# Substitutions in a nanobody against PepK

The target, PepK from Sulfolobaceae (possibly a single domain of it): MEKGLESIIKKALLEILEIYFGNSKTEKDFDKIYEDVKDSFGYARLDNIRKQLGMTEEQFYGRFREHIMKNYELIQGGQEGMILHGVLYGIIKKR

The starting nanobody: QVQLQESGGGLVQPGGSLRLSCAASGSFSSIHPNGWYRQPPGKQREWVATIFRDGAAMYADSVKGRFAISRDNAKNTVYLQMNDLKPEDTAVYYCNANKGRGNSWGQGTQVTVSS

Backbone model:
Amino acid sequence: MEKGLESIIKKALLEILEIYFGNSKTEKDFDKIYEDVKDSFGYARLDNIRKQLGMTEEQFYGRFREHIMKNYELIQGGQEGMILHGVLYGIIKKR
Amino acid sequence: QVQLQESGGGLVQPGGSLRLSCAASGSFSSIHPNGWYRQPPGKQREWVATIFRDGAAMYADSVKGRFAISRDNAKNTVYLQMNDLKPEDTAVYYCNANKGRGNSWGQGTQVTVSS
Repeated sequence: MEKGLESIIKKALLEILEIYFGNSKTEKDFDKIYEDVKDSFGYARLDNIRKQLGMTEEQFYGRFREHIMKNYELIQGGQEGMILHGVLYGIIKKR
Repeated sequence: QVQLQESGGGLVQPGGSLRLSCAASGSFSSIHPNGWYRQPPGKQREWVATIFRDGAAMYADSVKGRFAISRDNAKNTVYLQMNDLKPEDTAVYYCNANKGRGNSWGQGTQVTVSS
């Protein structure tokens, strides 16, 4: 019982720490990385932004979904991204 | 519904080239194909290239510098020029068009790169 409870608590703490560190990144951090990684036409891959922020997919898309939809044009493509109505949007361009 | 027809696949040696075509037709034929994907044997479909409305393009890292996507709006057709082909490029290649409620896919064209 004590070992089983300790394992459950450790797993829960690791999950909370992952969420906390993911939530430490701000919309300004996102926008700065976008400016760094966008190509000369203004297109950027969401996976590149996520990796430079050091976030997991769950952290990144959970944290920034609303910011992305409000401030960026979503474009189908890329290897990972936001899935809307069965379509993968992994490329963005600033509005 | 948009109907997509891929063509141009085949068997080619490493280092060779192929040009794929994707023609769109049907009730919404004014909607152009806008990207290429591929499905290697036993693997999930993966993104290859996207062409944007302004004519710019973006590529998966594994194909950048070897593949070129282009579009002929008059023919409602998207092309994928594949150069310096490698065995790992072996896959069924699909083009797509997006109507905002999911993807339209063609039936695919087989590309096999083998010595």

Numbering is sequential along each chain, with no antibody scheme. The site spans target strand residues E73, I75, Q76, L84, V87, Y89, I91 and K93, and loop residues D39, F41, Y43, R45, G77 to Q79 and H85. All structures and binding outcomes here are computed, and none has been measured.

Each variant is compared with the template, the best design so far. Substitutions are always in the binder.

## G100A

Q: Is the G100A variant predicted to lose affinity?

A: Yes, affinity is lost. In CDR3, G100 grazes target H85, whereas alanine finds no steady partner. The pose shifts, breaking R53's salt bridge to target E73 and N103's hydrogen bond to target Q76. The loop may need glycine's flexibility. The template stays.

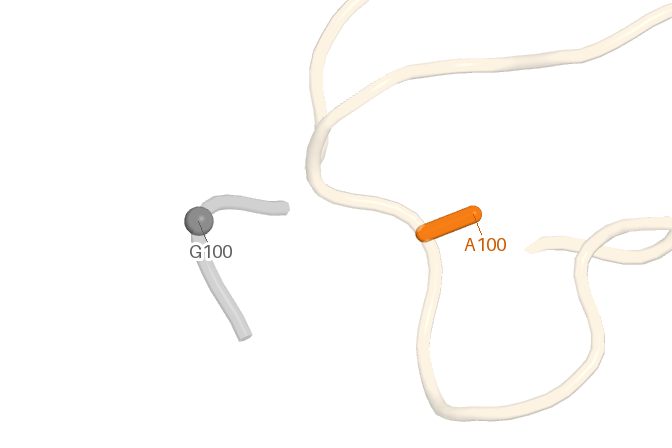
G100A, with the old binder laid onto the new pose: the old side chain is gray, the new one orange, and target residues, blue in these close-ups, are too distant to draw here. Throughout, dashed lines are the polar contacts of just the one model drawn; the text goes by what most predictions agree on, which may be fewer bonds.

## F52W and G100P

Q: After F52W and G100P, does the modelled binder bind more or less avidly?

A: Far less avidly, it seems. In CDR2, F52 lies against target Y43, I75 and I91, but the variant has no reliable placement. Tryptophan may crowd that patch, or proline may constrain CDR3. Neither is kept.

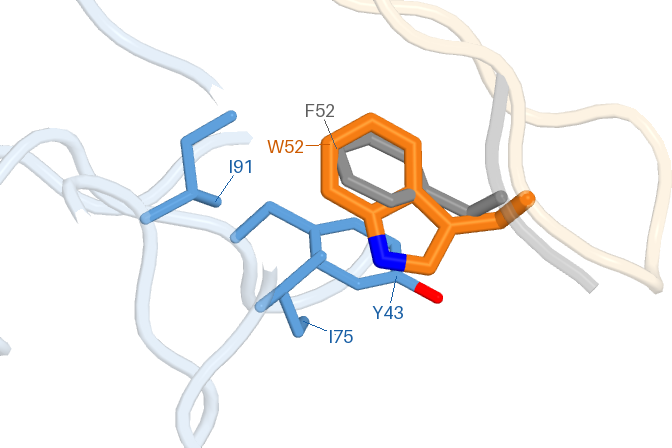
F52W laid onto the template's pose, with target Y43, I75 and I91.

## T50M, A56V and N98Y

Q: Predicted gain, loss or no change from T50M, A56V and N98Y?

A: A large loss, so the template stands. In CDR2, T50 skims target Q76, G77 and I91, and A56 meets target F41 and Y43. In CDR3, N98 rests on target Q76. All three grow, perhaps overfilling the interface, and the binding mode becomes uncertain.

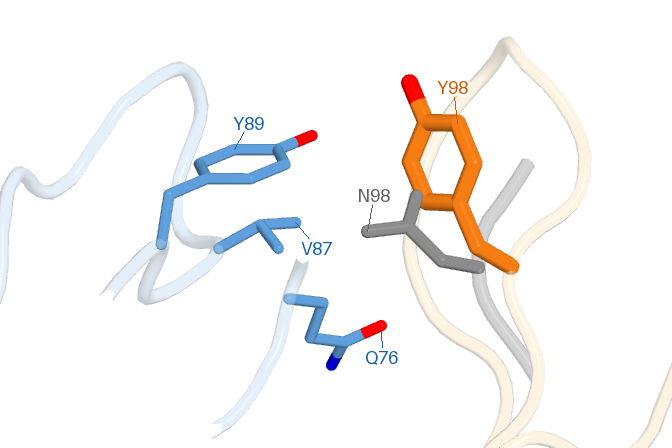
N98Y laid onto the template's pose, with target Q76, V87 and Y89.

## R53N and N103D

Q: For predicted binding, is the R53N/N103D variant an upgrade or a downgrade?

A: A steep downgrade, and it is dropped. CDR2 gives up the positive charge that pairs with target E73, while CDR3 loses the amide that bonds to target Q76. Either could matter, and no trustworthy pose emerges to separate them.

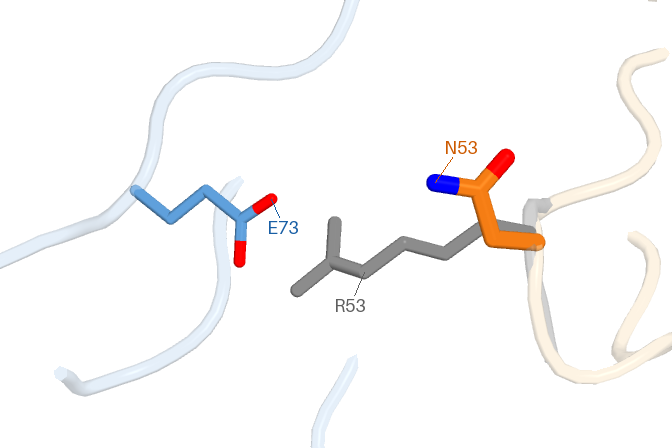
R53N laid onto the template's pose, with target E73.

## T50K and G102Y

Q: Is the T50K/G102Y variant expected to lose affinity?

A: Yes, a great deal. T50 and CDR3's G102 make only glancing contacts, the latter with target H85 and V87. Lysine might bury a charge, or tyrosine might not fit, but the variant cannot be placed with confidence. The template stays.

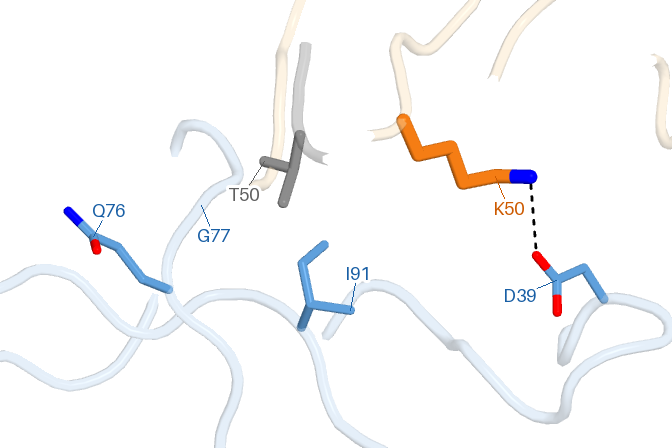
T50K with target D39, Q76, G77 and I91.

## F52G

Q: After F52G, does the modelled binder bind more or less avidly?

A: Less avidly, it seems. The ring's packing against target Y43, I75 and I91 dwindles to a brush with Y43, and N103 loses its bond to target Q76. Framework W47 gains target I91, N103 gains target V87, and T50 bonds to the target Q76 backbone, but these apparently cannot repay the lost hydrophobic contact. F52 stays.

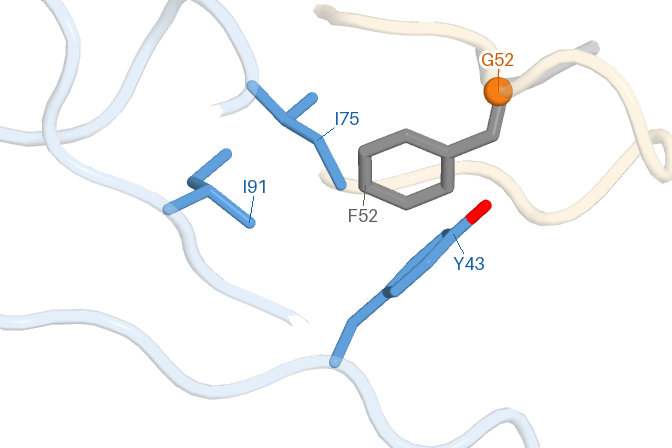
F52G with target Y43, I75 and I91.

## F52E and N96Y

Q: Predicted gain, loss or no change from F52E and N96Y?

A: A large loss, with no dependable pose. Glutamate brings charge to a largely hydrophobic patch, and tyrosine replaces a CDR3 amide that bonds to target Q76. Both are plausible causes, and neither is kept.

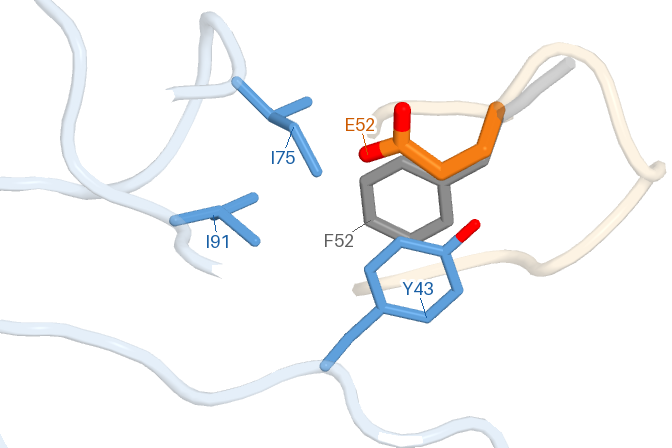
F52E laid onto the template's pose, with target Y43, I75 and I91.

## P33S and A56G

Q: For predicted binding, is the P33S/A56G variant an upgrade or a downgrade?

A: An upgrade, and the new template. In CDR1, P33 has no steady contact, while serine just reaches target I75. Position 56 goes from packing against target F41 and Y43 to skimming F41. The Y59 backbone gains a hydrogen bond to target R45, though R53's salt bridge disappears. More flexible loops may settle better, but the credit cannot be divided.

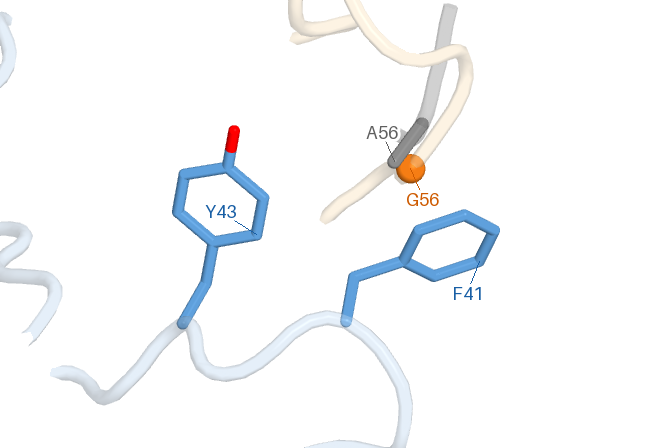
A56G with target F41 and Y43.

## G56Y and N98T

Q: Is the G56Y/N98T variant predicted to lose affinity?

A: Yes, heavily, and its placement is unresolved. Tyrosine may be too large beside target F41, or threonine may miss the hydrogen bond that N98 now makes to target Q76. The template stays.

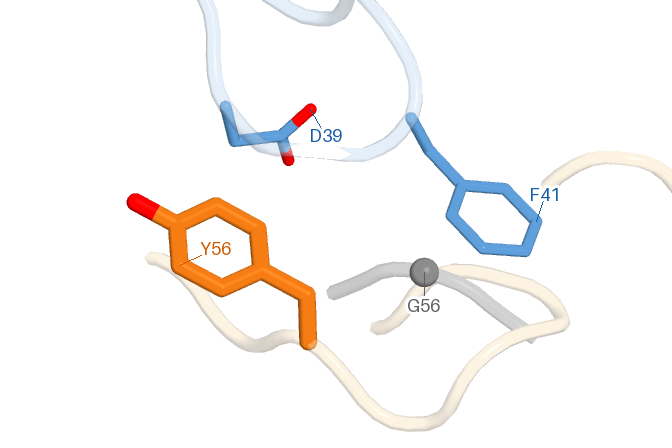
G56Y with target D39 and F41.

## D54G and G55D

Q: After D54G and G55D, does the modelled binder bind more or less avidly?

A: Far less avidly, it seems, so both are dropped. In CDR2, D54 lies against target F41 and Y43, hydrogen bonds to Y43 and forms a salt bridge with target K93. G54 and D55 merely graze F41, as G55 does. Moving the carboxylate one place along appears to put its partners out of reach.

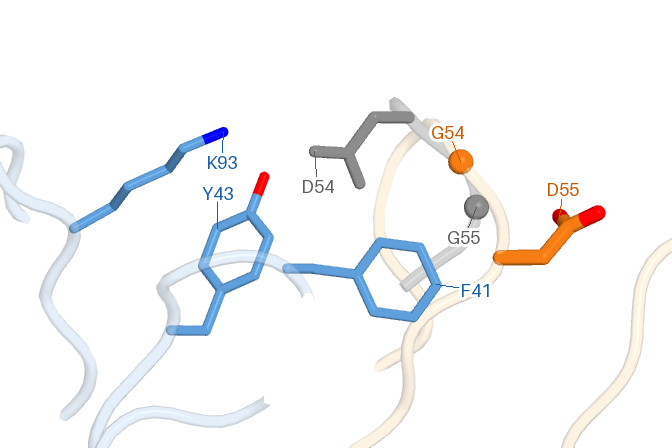
D54G and G55D with target F41, Y43 and K93.

## G55R, M58I and Y59D

Q: Predicted gain, loss or no change from G55R, M58I and Y59D?

A: A large loss, and the template holds. In CDR2, G55 skims target F41, M58 spans target Y43, A44, R45 and I91, and the Y59 backbone bonds to R45. Branched isoleucine or the new charges may disturb this stretch, but without a credible pose the cause stays open.

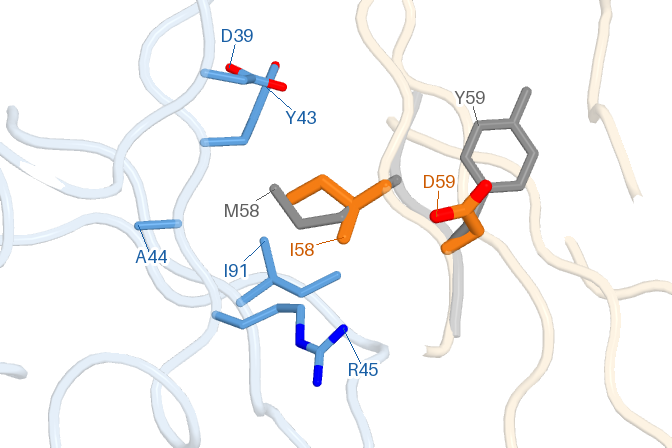
M58I and Y59D with target D39, Y43, A44, R45 and I91.

## F52V

Q: For predicted binding, is the F52V variant an upgrade or a downgrade?

A: An upgrade, which becomes the template. Valine keeps target Y43 but releases I75 and I91. S33 now bonds to target Q76 through both side chain and backbone, and T50 bonds to the Q76 backbone. N98 and N103 lose their bonds to Q76, and M58 leaves target A44. Valine may let the binder settle around Q76 while preserving packing that glycine cannot supply.

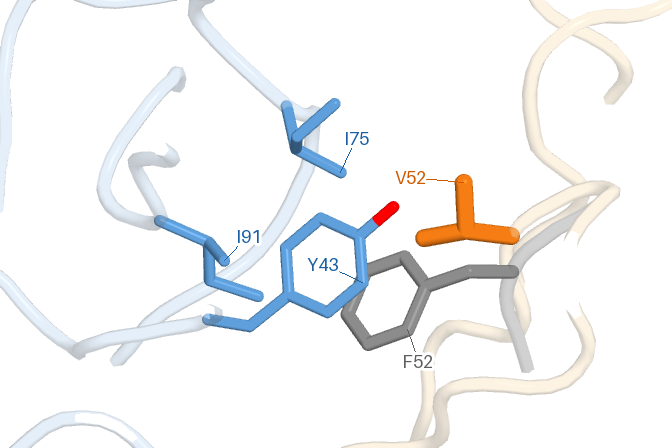
F52V with target Y43, I75 and I91.

## V52F, A57I and N103S

Q: Is the V52F/A57I/N103S variant expected to lose affinity?

A: Yes, and it is set aside. Phenylalanine regains target I75 and I91, but S33 and framework Y37 lose their bonds to target Q76, consistent with the ring hindering that fit. S103 only brushes Q76, giving up N103's packing against target V87 and bond to target Y89. Position 57 still grazes target D39. Added contacts with target A44 and Q79 apparently fall short.

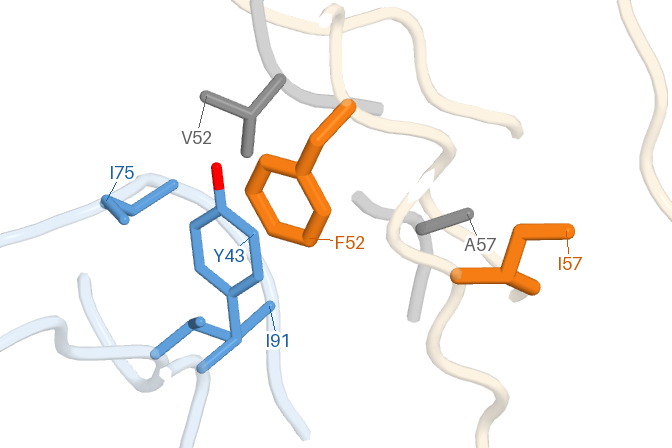
V52F and A57I with target Y43, I75 and I91.

## S33E, V52I and N96L

Q: After S33E, V52I and N96L, does the modelled binder bind more or less avidly?

A: Less avidly, it seems. Isoleucine adds target I75, but E33 trades serine's bonds to target Q76 for a bond to its backbone, and leucine cannot replace N96's hydrogen bond. Y37 also loses Q76, though N103 regains it, and N98 loses target Y89. A thinner polar network may be the cause. The template stays.

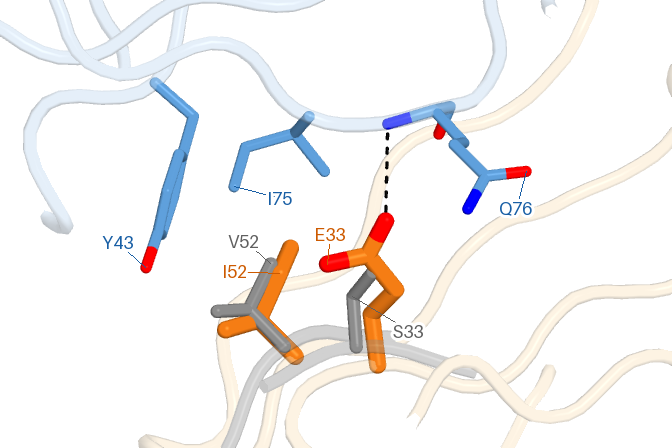
S33E and V52I with target Y43, I75 and Q76.

## G55Y and N103K

Q: Predicted gain, loss or no change from G55Y and N103K?

A: A large loss. Tyrosine settles against target F41, and V52 reaches target I75, but neighbouring D54 loses target Y43 and K93. Lysine holds nothing steadily where N103 engages target V87 and Y89. Both loops may contribute, and neither substitution is kept.

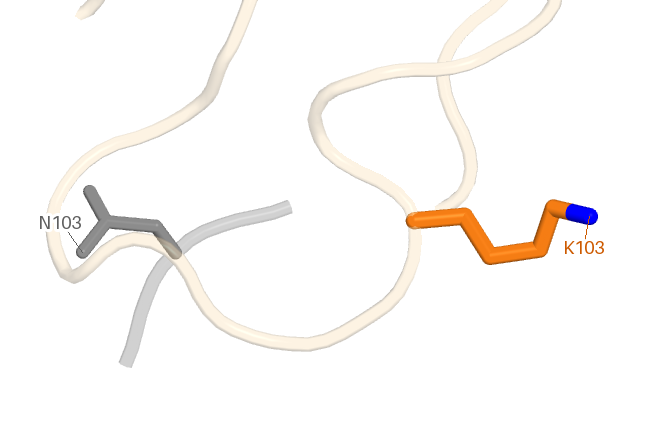
N103K, with the old binder laid onto the new pose and no target residue near enough to draw.

## G56V and N103Q

Q: For predicted binding, is the G56V/N103Q variant an upgrade or a downgrade?

A: A downgrade, leaving the template unchanged. Valine presses on target F41 and Y43, which glycine only skims, yet D54 loses its salt bridge and M58 leaves target R45. The longer Q103 keeps target V87 but bonds to the target H85 backbone instead of Y89. Bulk at 56 may displace CDR2, though its effect is not isolated.

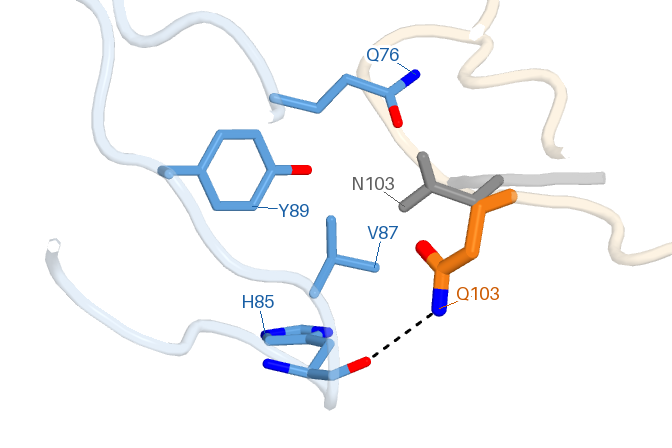
N103Q with target Q76, H85, V87 and Y89.

## M58L, R101L and G102R

Q: Is the M58L/R101L/G102R variant predicted to lose affinity?

A: No, it gains affinity and becomes the template. In CDR3, R101 has no steady partner, whereas leucine nestles against target L84, H85 and Y89. L58 keeps target Y43 and I91 but releases R45, and position 102 remains unengaged. T50 gains packing with target I91 and N98 with target Q76, while S33's backbone bond goes. The new hydrophobic contact at 101 is a likely contributor, though untested alone.

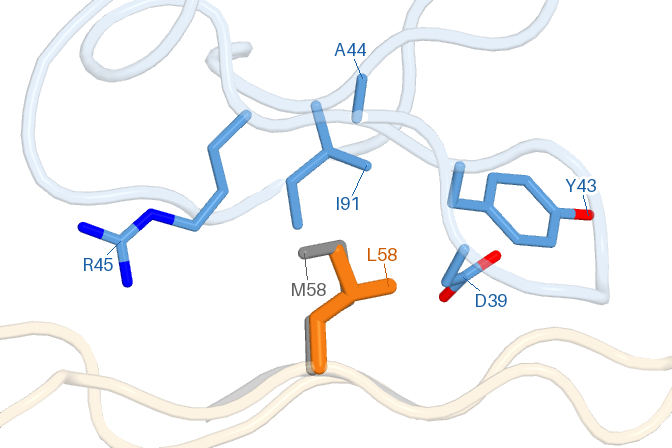
M58L with target D39, Y43, A44, R45 and I91.

## What the target wants

The best design carries P33S, F52V, A56G, M58L, R101L and G102R. It is predicted to bind far better than the start, with a confidently modelled interface.

Its sequence: QVQLQESGGGLVQPGGSLRLSCAASGSFSSIHSNGWYRQPPGKQREWVATIVRDGGALYADSVKGRFAISRDNAKNTVYLQMNDLKPEDTAVYYCNANKGLRNSWGQGTQVTVSS

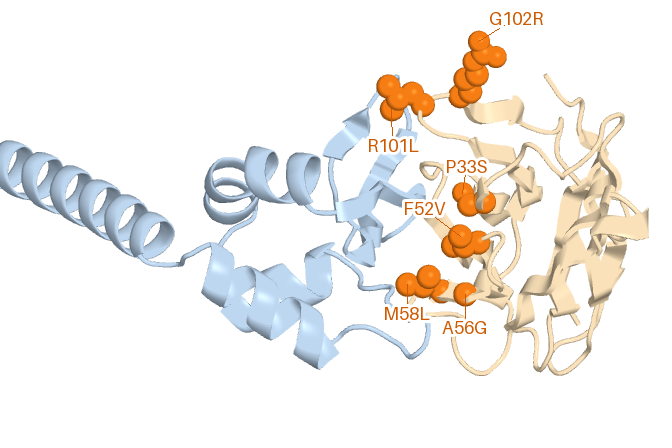
The final complex, with the target pale blue, the binder pale orange and side chains that differ from the start as orange spheres.

The predictions favor neutral hydrogen-bonding side chains around target Q76, supplied by binder S33, Y37, T50 and N96. They favor modest hydrophobic residues, V52 and L58, against target Y43, with W47 and L58 covering target I91. Binder D54 and D61 provide acidic partners for target K93 and R45, and H32 bonds to target E73. In CDR3, L101 covers the patch at target L84, H85 and Y89, while N98, N103 and the G100 backbone bond to Y89.

The predictions argue against stripping the side chain from binder position 52, restoring its aromatic ring, or replacing G100. Moving D54's charge, enlarging G55 or G56, and replacing N96, N98 or N103 also accompany predicted losses, although only in combined substitutions, so those cautions are less certain.